# Editing a minibinder against a Campylobacter surface protein

The target is a BspA family leucine-rich repeat surface protein from Campylobacter lanienae.

Target sequence: MEYFFPIKLYAPQSKDELKGLIYDEDIYLGDIDTSAITDMSWLFYRSWRKDFSGIESWDVSSVTDMSEMFAVCRNFNQPLNSWNVSSVVNMSWMFYNCENFNQPLNNWDVSNVTKMSGIFDDCKINDENKPKFTNMYDLMEKDDDEIPF

Starting binder: GYDLNFSKENFPEMYEKAIELFVESVREHHPELAEEAEEAGDYLREVYEEHPDDPDKIEDQVQAVHSAAVNAGLGKPYHDLFHQLLDGIDGLR

Here is the predicted structure of the unmutated complex.
Amino acid sequence: MEYFFPIKLYAPQSKDELKGLIYDEDIYLGDIDTSAITDMSWLFYRSWRKDFSGIESWDVSSVTDMSEMFAVCRNFNQPLNSWNVSSVVNMSWMFYNCENFNQPLNNWDVSNVTKMSGIFDDCKINDENKPKFTNMYDLMEKDDDEIPF
Amino acid sequence: GYDLNFSKENFPEMYEKAIELFVESVREHHPELAEEAEEAGDYLREVYEEHPDDPDKIEDQVQAVHSAAVNAGLGKPYHDLFHQLLDGIDGLR
Repeated sequence: MEYFFPIKLYAPQSKDELKGLIYDEDIYLGDIDTSAITDMSWLFYRSWRKDFSGIESWDVSSVTDMSEMFAVCRNFNQPLNSWNVSSVVNMSWMFYNCENFNQPLNNWDVSNVTKMSGIFDDCKINDENKPKFTNMYDLMEKDDDEIPF
Repeated sequence: GYDLNFSKENFPEMYEKAIELFVESVREHHPELAEEAEEAGDYLREVYEEHPDDPDKIEDQVQAVHSAAVNAGLGKPYHDLFHQLLDGIDGLR
């Protein structure tokens, strides 16, 4: 039997509190109890953080929105296969322009994900590492191919 | 796609142009979202009028509008437009 009694130094109760903690690169990400957070969209947008160690310990089981979470996060290449993403609905552009990211995500339970547009655009992740999206239709997706911008 | 080509000198003009492109495109291609797009455009104008020297506040509002657009099902051209806008805001820093 495994159970975790984390001595987590921080327990942010909002996305803004979490953003304030991760802004300080001297804070070890593993010291943050993320279990109260349901929205992690844009969290590391354009981050140049050099050390993402400890992020693999985050409890993301209540998160529903991870859109753009690592967008333009050019240095990011941390294993995330331990994350329970089963509550996530939106992963749109989550790894957009993550030029160095290539970690196994193929064990993720993505059965609730309905929005995944552009999740790996400009990302070098190998096909075998990508999540197994079995519900490829997004009924809310619109055809914008003819828009001039 | 359309390149807005933001600079510090043209930022106010190009910021307004990006809003106009967004709102007019939604009116034309996604008329069921037209009122929401007009409201979003107004929020983007207000944050700039109230905080023209605070790129962080402007960026927060742009990210919120983009997230709402994604949740409404708007696709890659809008994503690309908003990221050009975000790049322009970063250029103010």

Every structure and binding effect here is computed; nothing is measured.

Step 1. In the starting binder, loop residue Y2 rests on target F149, H66 in helix 3 touches target W42 and hydrogen-bonds to target E68, and G91 has no steady partner. What do Y2F, H66S and G91L do to affinity? Prediction: They raise it. F2 keeps F149, S66 keeps W42 but loses E68, and L91 makes no lasting contact. Binder H29 and H30 now engage F149. No single edit can be credited, and the variant becomes the parent sequence for further editing and comparison.

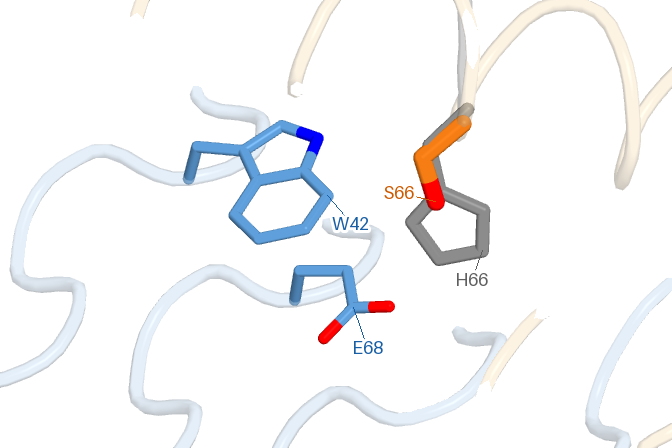
H66S beside target W42 and E68, with the old side chain gray, the new one orange and target residues blue. In every panel, a dashed line is a polar contact in that particular model; some don't hold up in repeat predictions, and the text doesn't count them.

Step 2. Q63 in helix 3 lies against target W42, and D90 in helix 4 pairs with target R46. What is the binding outcome of Q63D with D90S? Prediction: A large reduction, with no reliable placement of the binder. Serine cannot form that salt bridge, and aspartate may suit the tryptophan poorly. The parent sequence stands.

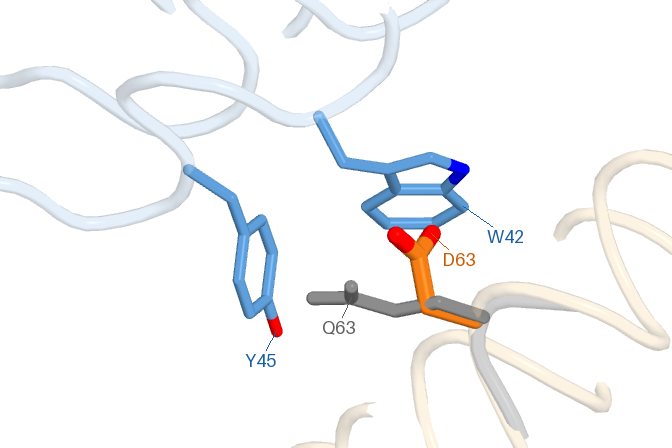
Q63D, overlaid on the earlier pose, near target W42 and Y45.

Step 3. H29 in helix 1 touches target F149, and E59 in helix 3 touches target Y45. What happens to binding in the H29Y, E59R variant? Prediction: It likely goes down. Y29 contacts target E146, I147 and P148, while R59 finds no stable partner. The new contacts may not repay those lost at F149 and Y45. Neither edit is kept.

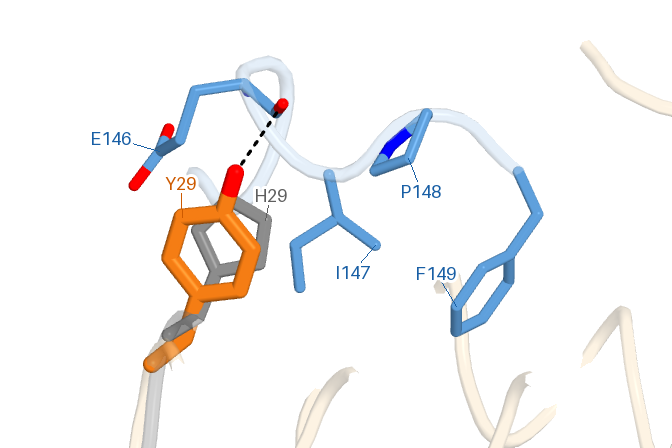
H29Y beside target E146, I147, P148 and F149.

Step 4. Along helix 3, E59 meets target Y45, Q63 meets target W42, and N71 hydrogen-bonds to target N90. Is binding gained or reduced with E59Y, Q63I and N71T? Prediction: Greatly reduced. The binder shifts: Y59 only grazes Y45, I63 stays on W42, and T71 trades N90 for a backbone hydrogen bond with target K115. Threonine may be too short to replace asparagine here. All three are dropped.

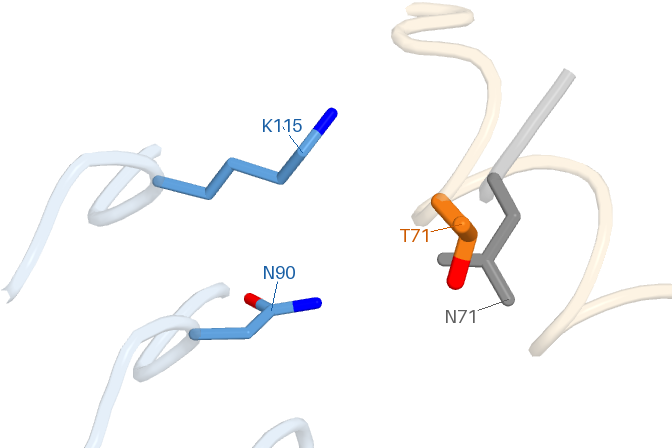
N71T beside target N90 and K115.

Step 5. Q63 sits on target W42, P77 in helix 4 on target P148 and F149, and D87 pairs with target R46. What do Q63W, P77L and D87M do to affinity? Prediction: They lower it sharply, leaving no dependable pose. Methionine cannot supply the charge R46 pairs with, though the other edits could matter as much. The parent sequence stays.

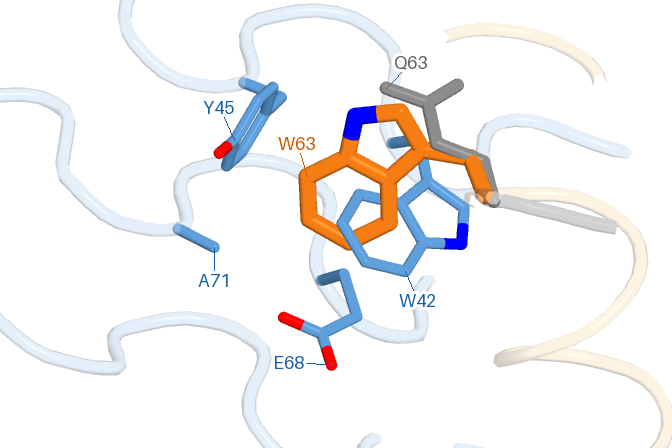
Q63W, overlaid on the earlier pose, near target W42, Y45, E68 and A71.

Step 6. Binder H29 and Y78, from helices 1 and 4, both touch target F149. What is the binding outcome of H29L with Y78M? Prediction: A reduction. Neither replacement holds a contact, and binder P77 also loses the target's tail. The original rings probably fit around F149 better than these flexible chains. Both edits are discarded.

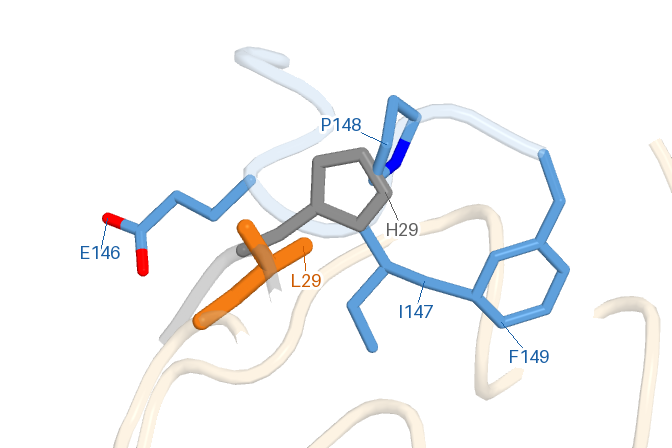
H29L beside target E146, I147, P148 and F149.

Step 7. H29 contacts target F149, and S66 contacts target W42. What happens to binding in the H29F, S66D variant? Prediction: It likely falls. F29 has no steady contact, so a ring alone seems insufficient. D66 keeps W42 but brings negative charge close to target E68, probably causing repulsion. The parent sequence remains.

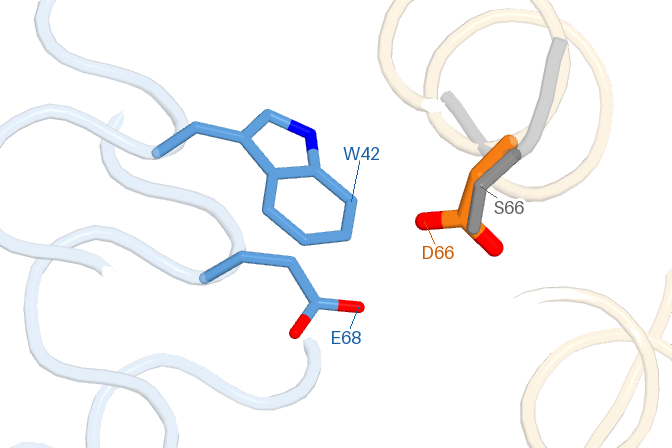
S66D beside target W42 and E68.

Step 8. F2 lies on target F149, while V70 in helix 3 only brushes target N90, S92, W93 and K115. Is binding gained or reduced with F2S and V70T? Prediction: Gained. S2 still touches F149 and adds a hydrogen bond between their backbones. Binder L21 and S25 also meet F149, while H29 moves to target I147. T70 hydrogen-bonds to W93, plausibly because threonine offers a hydroxyl within valine's shape. This becomes the parent sequence.

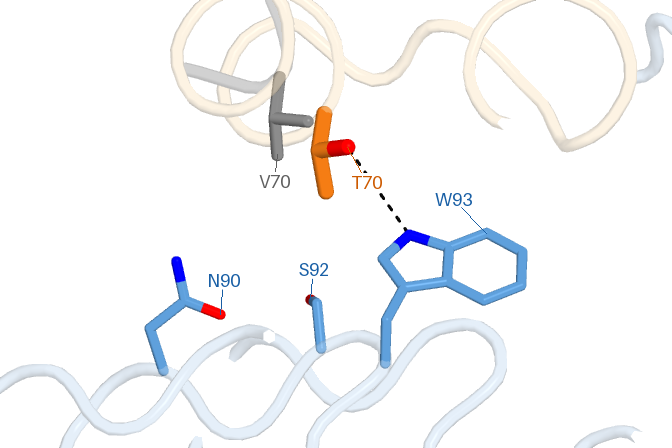
V70T beside target N90, S92 and W93.

Step 9. In helix 3, D60 forms a salt bridge with target K19, and Q61 has no regular partner. What do D60E and Q61E do to affinity? Prediction: They raise it. E60 loses the bridge and approaches the like-charged target D16, E61 makes no steady contact, and binder T70 now also packs against target W93. These contacts do not readily explain the gain. Both edits join the parent sequence.

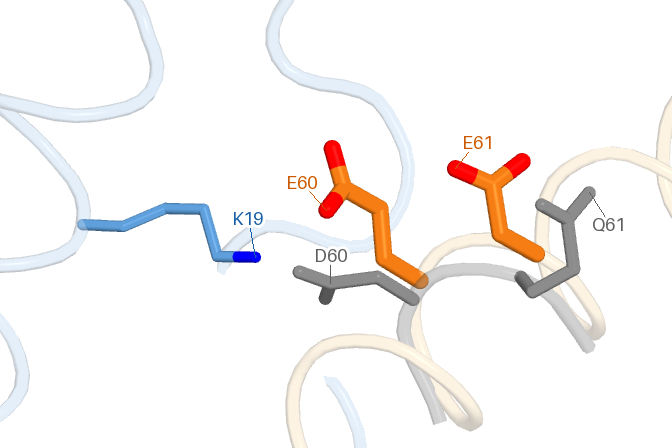
D60E and Q61E with target K19.

Step 10. S66 touches target W42. In the loop after helix 3, G73 skims target M140, E141 and D143, and L74 has no lasting contact. What is the binding outcome of S66R, G73Y and L74Y? Prediction: A steep reduction, with no trustworthy pose. The added bulk may crowd the interface, or the loop may need glycine's flexibility. None is retained.

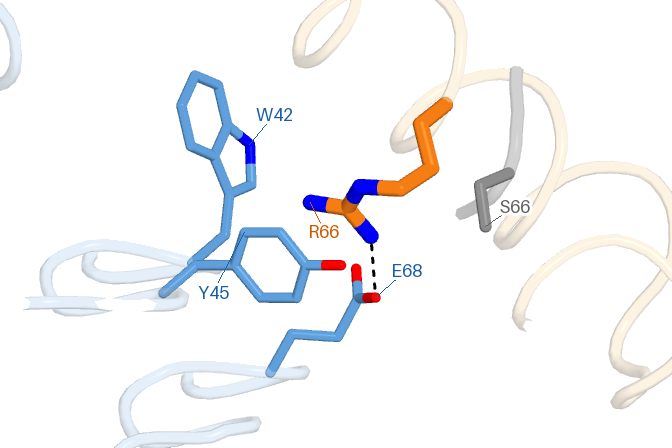
S66R beside target W42, Y45 and E68.

Step 11. In helix 4, L86 rests on target W42 and Y45, and D87 pairs with target R46. What happens to binding in the L86F, D87A variant? Prediction: It likely drops a long way. F86 keeps both aromatic partners, but A87 scarcely reaches R46, and binder N71 loses target N90. The missing salt bridge is a plausible cause, although phenylalanine's bulk may contribute. The parent sequence holds.

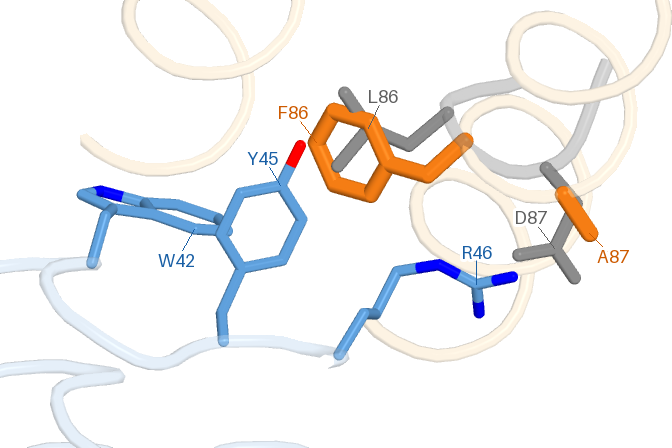
L86F and D87A beside target W42, Y45 and R46.

Step 12. Also in helix 4, K76 lies against target W93 and D121, and D80 grazes target Y96. Is binding gained or reduced with K76L and D80N? Prediction: Reduced. N80 gains a hydrogen bond to Y96, and L76 keeps W93 but loses D121. Lysine probably fits because it combines a greasy stem with a positive tip near the acid. Neither edit carries forward.

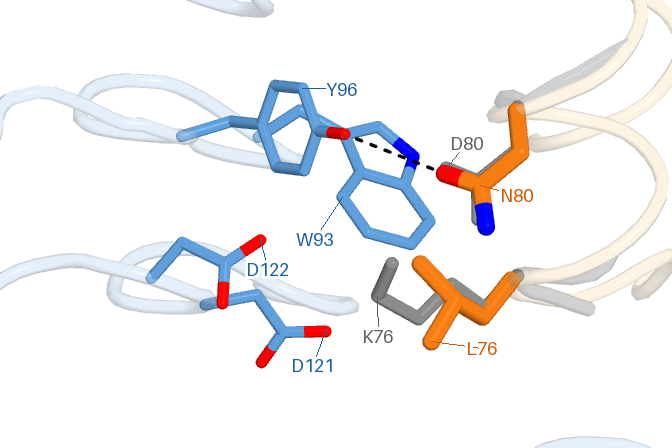
K76L and D80N beside target W93, Y96, D121 and D122.

Step 13. S66 meets target W42, and P77 meets target I147 and F149. What do S66A and P77E do to affinity? Prediction: They lower it. A66 keeps W42, but E77 has no stable contact, the binder shifts, and helix 1 loses its contacts with I147 and F149. Glutamate likely suits these hydrophobic residues and their acidic neighbors poorly. The edits are set aside.

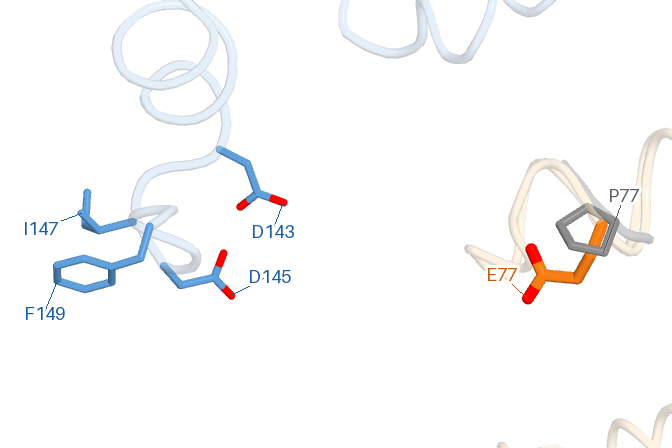
P77E beside target D143, D145, I147 and F149.

Step 14. T70 hydrogen-bonds to target W93, and K76 touches target W93 and D121. What is the binding outcome of T70Y with K76Y? Prediction: A large reduction, and no convincing pose. The tyrosines may overfill the space around W93, and the lysine's charge is gone. The parent sequence is unchanged.

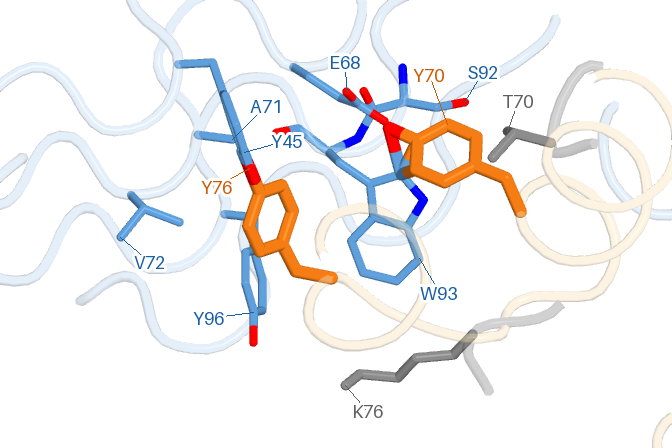
T70Y and K76Y amid target Y45, E68, A71, V72, S92, W93 and Y96.

Step 15. S2 touches target F149 and bonds to its backbone, while loop residue H51 has no steady partner. What happens to binding in the S2F, H51Y variant? Prediction: It likely stays about the same. F2 keeps the packing without the hydrogen bond, and Y51 makes no regular contact. Binder H29 and H30 replace L21 and S25 at F149, so either arrangement seems tolerable. This hints that V70T mattered more in step 8. The parent sequence is kept.

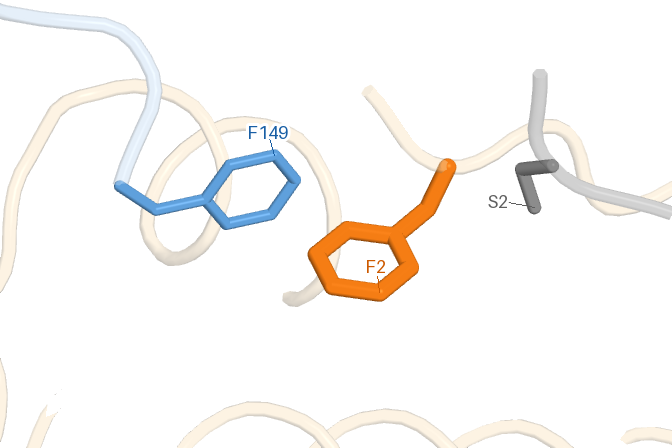
S2F beside target F149.

Step 16. N71 hydrogen-bonds to target N90 and touches target K115, while K76 lies on target W93 and D121. Is binding gained or reduced with N71E and K76N? Prediction: Heavily reduced. E71 keeps N90 and forms a salt bridge with K115, but sits near the like-charged target D65. N76 touches W93 and hydrogen-bonds to D121, while binder T70 loses its packing on W93. Repulsion and the lost positive charge may outweigh the new bonds. Both edits are dropped.

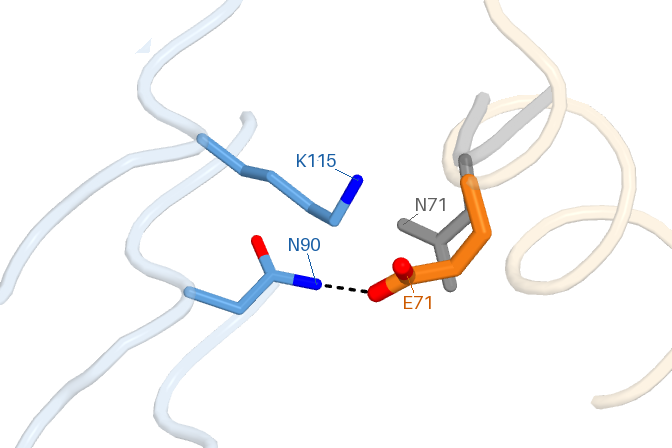
N71E beside target N90 and K115.

The best design is the parent sequence from step 9, carrying Y2S, D60E, Q61E, H66S, V70T and G91L. It has a confidently modelled interface and is predicted to bind far better than the starting binder.

Final binder: GSDLNFSKENFPEMYEKAIELFVESVREHHPELAEEAEEAGDYLREVYEEHPDDPDKIEEEVQAVSSAATNAGLGKPYHDLFHQLLDGIDLLR

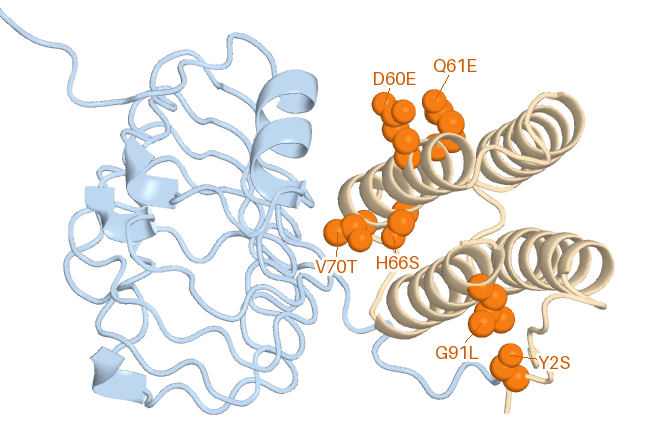
The final complex, with the target pale blue, the binder pale orange and side chains that differ from the start as orange spheres.

What does this target want? The predictions favor helices 3 and 4 lying across its aromatic residues. Binder Q63, S66 and S67 meet target W42, with L86 covering W42 and Y45. A small hydroxyl-bearing residue, T70, suits target W93, and the neutral amide of N71 suits target N90. Binder H79 and H83, never edited, hydrogen-bond to target E68 among the rings.

They also favor acids at binder positions 87 and 90 for target R46, and lysine at 76 near target D121. The target's I147 and F149 are best enclosed by binder H29, P77 and Y78, supported by L21, S25 and L81, while position 2 accepts serine or phenylalanine.

The predictions argue against replacing Q63, removing those charges, placing acids at binder positions 66, 71 or 77, and adding bulk at 70 or in the following loop. Because edits always came in groups, each single-position preference remains an inference.